A nanobody against a Myxococcales Mov34/MPN/PAD-1 family protein

The target, a Mov34/MPN/PAD-1 family protein or one domain of it: MEVAEAAVVVDQDDQPTYWHLPKGRTAASIPDSRDLWMVLWSGRERLAGVAHTHPAGVTQPSSTDLVTFEACEDGLGRRLRWWIVTPTEVMLCTHDETDPRGYRCHPDPTPHAWVEPLRRHSWPPKDPPCATHD

The starting nanobody: QVQLVESGGGSVQAGGSLRLSCAASGVTSSINSMGWFRQAPGKQREFVAAISSRGGSTYYADSVKGRFTITRDNAKNTMYLQMDSLKPEDTAVYYCNALRQRTLDYVDDYWGQGTQVTVSS

Modelled complex:
């Protein structure tokens, strides 16, 4: 039971279509995989985007995230939605050539049904009860 | 507004080669990526290979990696699939596909009519 980044592929109907939970993921990183790329390519016309977690609560994409966003979009020939999901927040990042980082990120208030399942894959199901209650 | 025409299909013995072409016409400057899919009898259409319009990035299905090569001639608006070391399981109708993304919410895809590839043992 370890905290690790998790990711999910989301379609145009806001449905999770593929849970990306590879071996070797850490609290600060998630490897790509051949299976992920096949899913993205096979469904690219219905693809809305990809969500991944930041278990430490950082709401902005890392420099590695930004490189990944650009590489995926170039490889697929598509601009996508990139969600960053922390324990308490959901951010939506989209390409914006006027932004110095190439992506603009804002809070996403949409009640996505996949957010809590995604958090459970990234963070232990429950915190221990408070010690004063034991 | 985009038309795709495949050519180059046919019959070949196992171990042989074929080269497929996909010529795009119409408003081709709006195409973001192109690819090949195939459908064998009784099976679902499956991804074979793709090439992006920017940078020339390529991707291949595992079943064809190392045997098939996708290339693009931007001057002719034509994509090619070189298929070497063909196997009977490569027998299928091959379809050219192109994507045009107008917005995050609107993606147009275009398909050719398909070209038959038959590989005999």

The site includes the target's helical residues R34, W41 and D74, loop residues R44 and E45, and an arginine-rich stretch from G77 to R81. The binder's framework and CDR2 face the helices, while CDR3 reaches the loops. Numbering is sequential along each chain, without an antibody scheme.

All structures and binding outcomes here are computed by a prediction model, not measured. Each step changes the binder and is compared with the baseline, the best design so far.

What happens with Y to L at position 59 and D to T at position 109? The pair ranks lower and is dropped. In CDR2, Y59 rests against the target's W37, W41 and G75, while D109 in CDR3 lies beside the target's like-charged E45. The variant cannot be placed reliably. Losing the aromatic ring may matter, but the two changes are not separated.

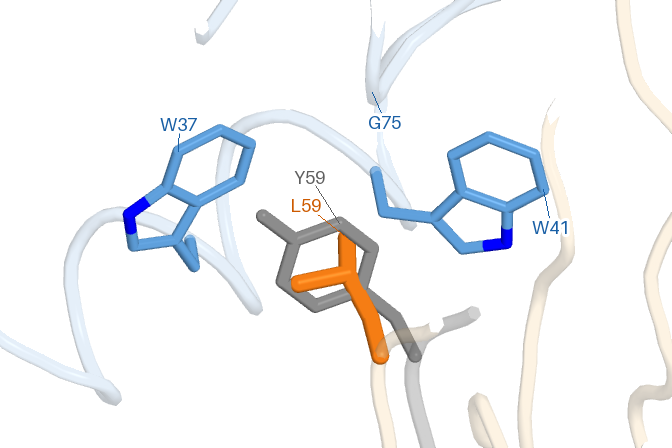
Y to L at position 59 near target W37, W41 and G75, with the old side chain gray, the new one orange and target residues blue. The close-ups each come from a single predicted structure, whose polar contacts are dashed; the text counts only contacts that most of the models share.

How does G to S at position 55 fare? It is expected to enhance affinity greatly and enters the baseline. This CDR2 glycine has no consistent contact, whereas serine hydrogen-bonds to the target's D74. The binder's S52 also gains a bond to that side chain, though Y59 leaves target W37. Small hydroxyl donors around the carboxylate probably explain the gain.

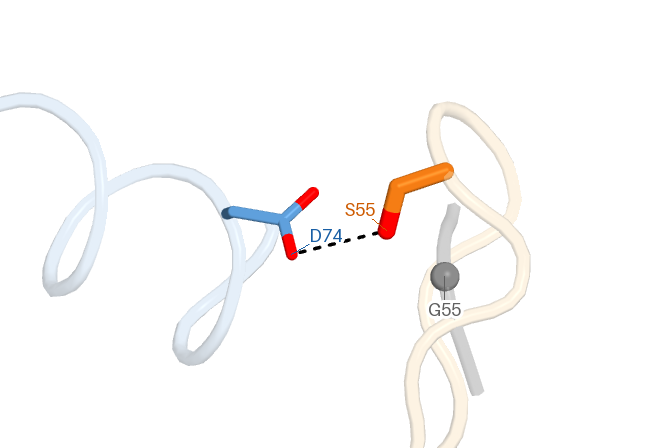
G to S at position 55, with target D74.

What about A to N at position 50 with S to G at position 55? This design is far less likely to bind, by the model, and is discarded. No dependable pose emerges. Glycine gives up the new bond to target D74, and asparagine puts a larger, polar group where CDR2's A50 meets target W41. The starting design docks with G55, so asparagine probably adds to the damage.

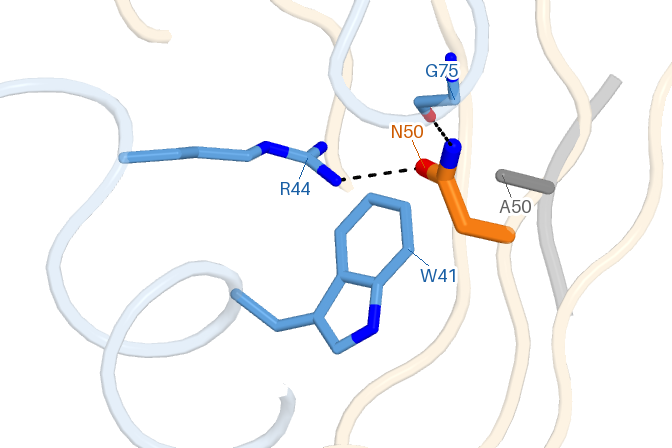
A to N at position 50, with target W41, R44 and G75.

What follows from V to T at position 107 and D to S at position 109? The CDR3 pair is predicted to be harmless but no better, so the baseline stays. V107 touches target E45 and R78; threonine hydrogen-bonds to R78. Serine replaces a like-charge pairing with a hydrogen bond to E45. The binder's W111 also bonds to E45, and its F37 meets target R44. These contacts do not explain the flat result.

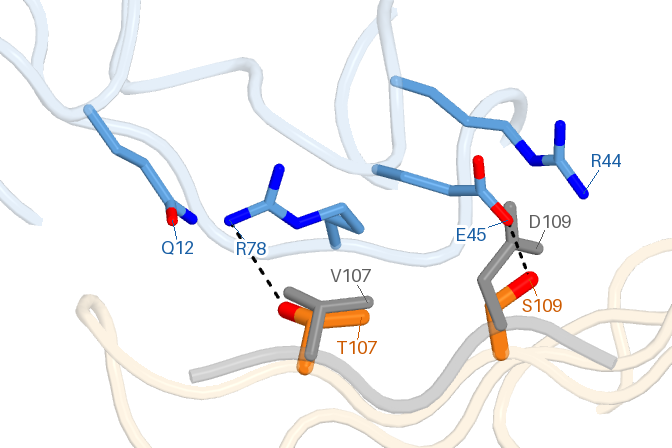
V to T at position 107 and D to S at position 109, with target Q12, R44, E45 and R78.

How does the model judge L to F at position 99 with V to N at position 107? This CDR3 pair is computed to be favorable, and both changes are kept. Phenylalanine retains leucine's contacts with target R44 and R78 and adds E45. Asparagine trades valine's contacts for a hydrogen bond to the E45 backbone. The binder's D109 shifts from touching E45 to a salt bridge with R44, while its S33 loses a bond to R44. An aromatic ring plausibly suits the flanking arginines, but the credit belongs to the pair.

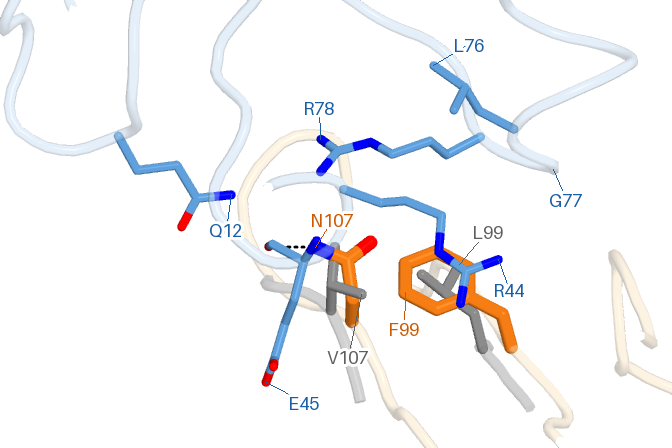
L to F at position 99 and V to N at position 107, with target R44, E45 and R78 among the residues drawn.

What comes of A to G at position 50 and Q to R at position 101? They are predicted to be very harmful and are rejected. Q101 in CDR3 lies along target R78 and R79 and hydrogen-bonds to the R79 backbone. Arginine there may be repelled, while glycine removes the methyl group facing target W41. The resulting placement is uncertain.

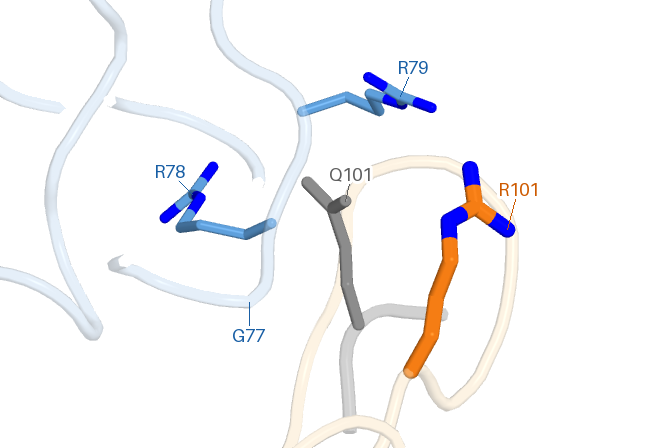
Q to R at position 101, laid onto the earlier pose, with target G77, R78 and R79.

Where do D to N at position 105 and D to Y at position 109 lead? The design ranks much lower and is set aside. These CDR3 aspartates form salt bridges with target R81 and R44, respectively. The variant docks differently, with N105 hydrogen-bonded to target T94 and Y109 against target T110 and P111. Removing both charges may release the loop from the arginines.

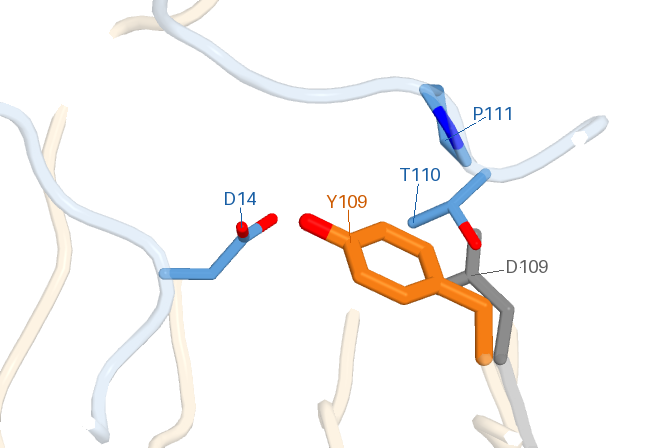
D to Y at position 109, with the old binder laid onto the new pose and target D14, T110 and P111.

What is the effect of A to I at position 50 and L to I at position 104? They are expected to reduce affinity sharply and are not kept. L104 in CDR3 nestles against target R79, L80 and R81, its backbone bonded to R78. Isoleucine's branch near the backbone might fit poorly there, or its bulk at 50 might crowd target W41. No trustworthy pose settles the matter.

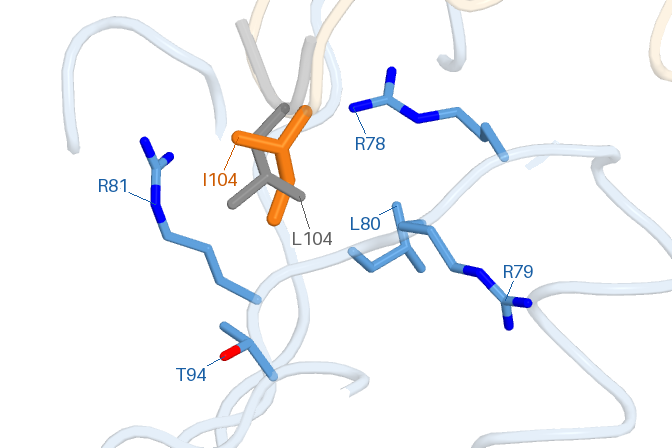
L to I at position 104, with target R78 to R81 and T94.

How do N to Y at position 32 and S to K at position 55 compare? The pair is computed to be strongly unfavorable, leaving the baseline unchanged and the variant's docking unresolved. N32 in CDR1 touches target G77, where tyrosine may be too large. Lysine could complement target D74 in charge, but is probably too long to reproduce serine's hydrogen bond.

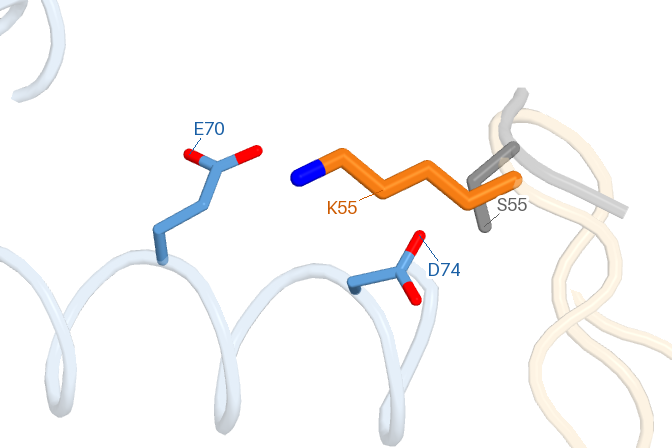
S to K at position 55, with target E70 and D74.

What about S to T at position 55 and L to D at position 104? Binding is much less likely, by the model, which finds no convincing arrangement, and both are dropped. Threonine retains a hydroxyl for target D74 but adds a methyl group. Aspartate, despite the nearby arginines, removes a hydrophobic contact with target L80. Either could be responsible.

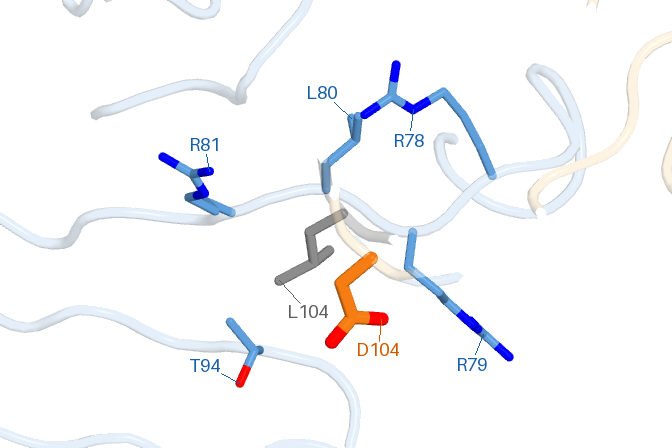
L to D at position 104, with target R78 to R81 and T94.

What results from Y to W at position 59 and N to Q at position 97? The combination ranks far lower and is discarded. Y59 now hydrogen-bonds to target D74 and leans on G75, while N97 in CDR3 bonds to target R44. Both replacements are larger and could misplace these bonds, though the variant's pose is too doubtful to tell.

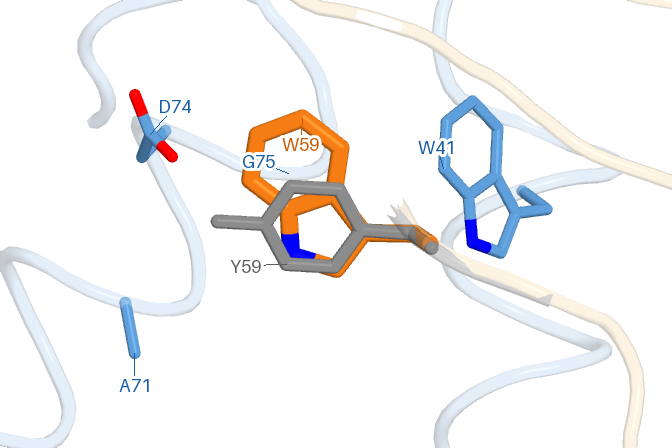
Y to W at position 59, laid onto the earlier pose, with target W41, A71, D74 and G75.

How do A to M at position 50 and Q to W at position 101 fare? They are predicted to be severely harmful and are not adopted. Methionine may crowd target W41, and tryptophan lacks the amide of Q101, which bonds to the target's R79 backbone. With no reliable complex, neither can be singled out.

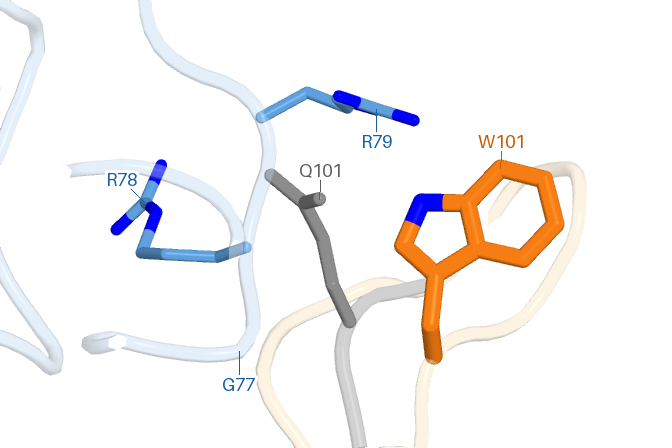
Q to W at position 101, laid onto the earlier pose, with target G77, R78 and R79.

What does Y to D at position 59 do alone? It is expected to reduce affinity greatly, so tyrosine stays. Aspartate removes the ring over target G75 and the hydroxyl bonded to D74, and brings negative charge near that carboxylate. The model can no longer place the binder securely. This suggests tyrosine's shape and hydroxyl matter, consistent with the leucine and tryptophan variants.

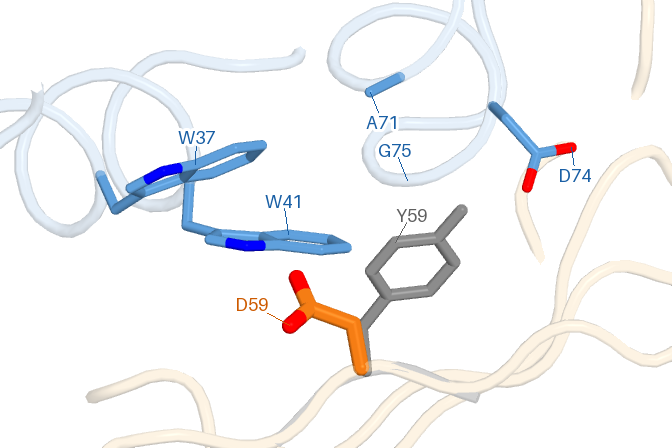
Y to D at position 59, laid onto the earlier pose, with target W37, W41, A71, D74 and G75.

What happens with T to I at position 28 and N to T at position 32? This CDR1 pair ranks higher and joins the baseline. Position 28 has no lasting target contact before or after. T32 keeps asparagine's contact with target G77 and adds a hydrogen bond to its backbone. That bond is a plausible cause, though an indirect effect of I28 remains possible.

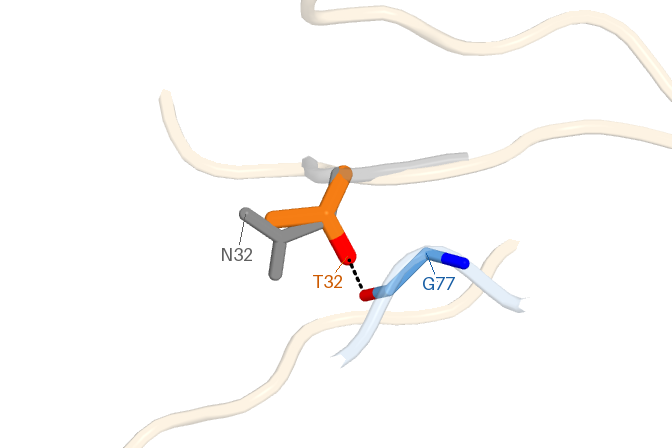
N to T at position 32, with target G77.

How does S to N at position 33 compare? It is computed to be neutral and is not carried forward. S33 in CDR1 only grazes target R44 and G75 to G77. Asparagine hydrogen-bonds to the G75 backbone and rests against L76, yet this closer contact brings no evident gain.

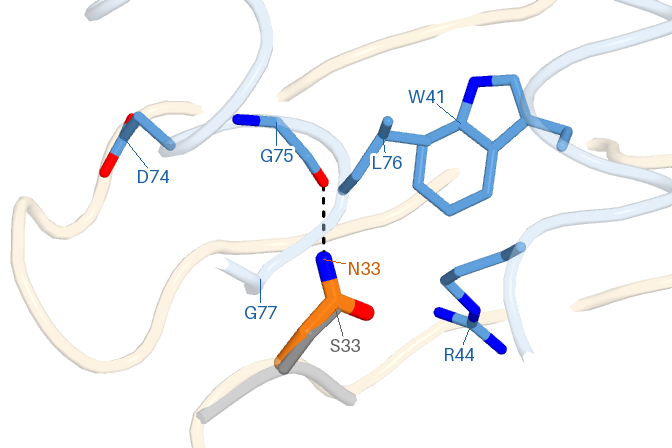
S to N at position 33, with target W41, R44 and D74 to G77.

What follows from R to V at position 54 and D to E at position 109? The pair is computed to be highly unfavorable and is rejected, with no well-defined pose. R54 in CDR2 forms salt bridges with target E70 and D74, despite lying near R79, and valine cannot replace them. Glutamate keeps the charge facing target R44 but extends its reach. The lost bridges seem the likelier cause, though this is not isolated.

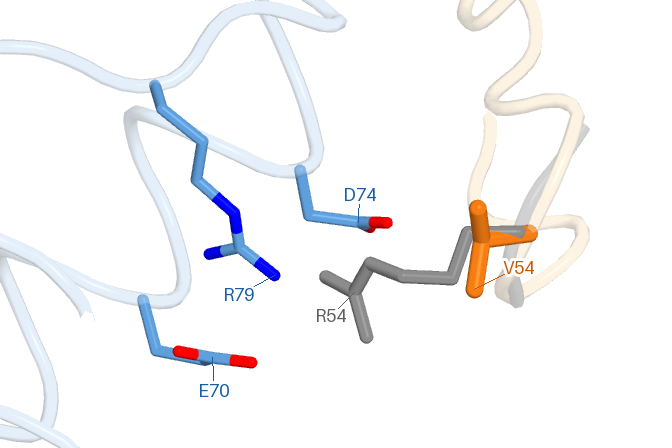
R to V at position 54, with target E70, D74 and R79.

What comes of Q to N at position 101 and N to S at position 107? The design is far less likely to bind, by the model, and the baseline stands. Both side chains shorten, so they may no longer reach the target backbone at R79 and E45, respectively. The docking is too uncertain to confirm this.

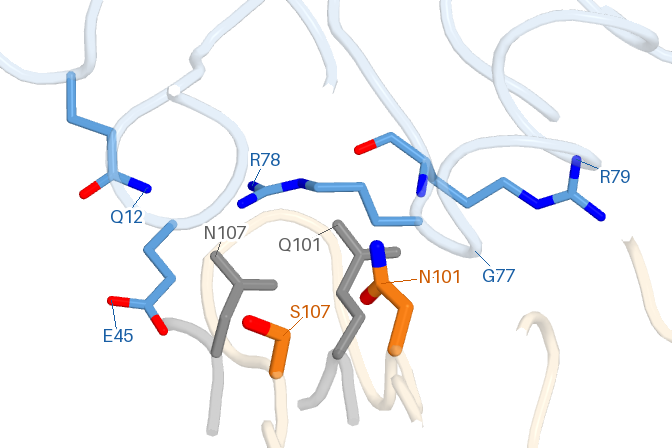
Q to N at position 101 and N to S at position 107, with target Q12, E45 and G77 to R79.

What is the effect of Y to D at position 106? It is predicted to be harmless, without benefit, and tyrosine remains. Neither residue at this CDR3 position makes regular contact with the target, which probably explains why so different a side chain is tolerated.

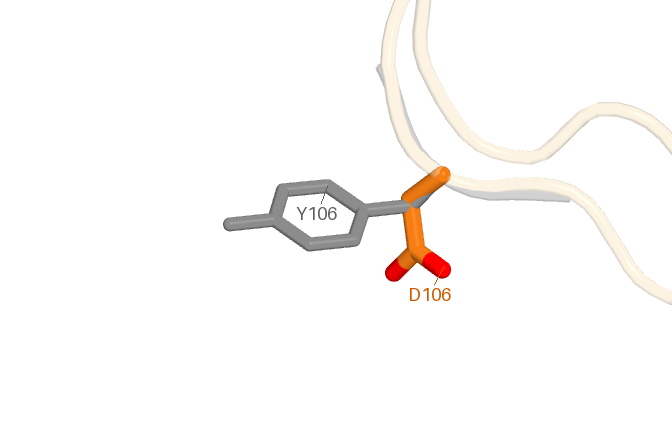
Y to D at position 106, with no target residue close enough to be drawn.

The best design overall carries I28, T32, S55, F99 and N107, ranks far higher than the start and has a confidently predicted interface.

Its sequence is: QVQLVESGGGSVQAGGSLRLSCAASGVISSITSMGWFRQAPGKQREFVAAISSRSGSTYYADSVKGRFTITRDNAKNTMYLQMDSLKPEDTAVYYCNAFRQRTLDYNDDYWGQGTQVTVSS

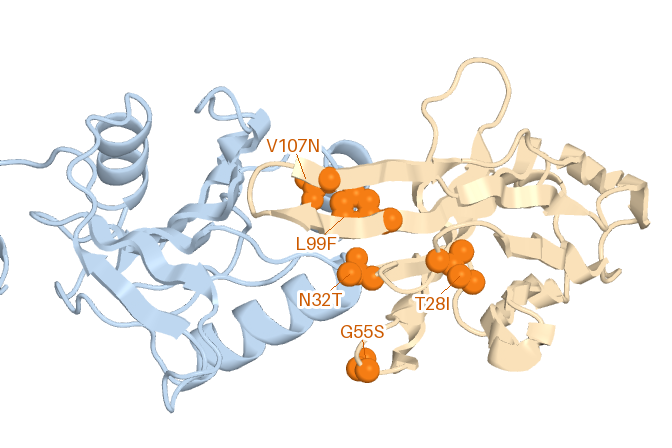
The whole final complex, with the target pale blue, the binder pale orange and side chains that differ from the start as orange spheres.

The predictions favor surrounding target D74 with hydroxyl donors from the binder's S52, S55 and Y59, while R54 bridges to both D74 and E70. Target W41 is met by the binder's F37, F47 and small A50, and the target's G77 backbone by the hydroxyl of T32. Along the loops, the predictions favor aromatic F99 between target R44 and R78, hydrophobic L104 against L80, and amides at 97, 101 and 107 for R44 and the R79 and E45 backbones. The binder's D62, D105 and D109 pair with target R34, R81 and R44.

The predictions argue against acid at 59, glycine at 55, and removing the charges at 105 and 109 together. They also discourage replacing A50, Q101 or L104, although those positions are only changed in pairs. The clearest support is for serine at 55 and tyrosine at 59, both donating hydrogen bonds to target D74.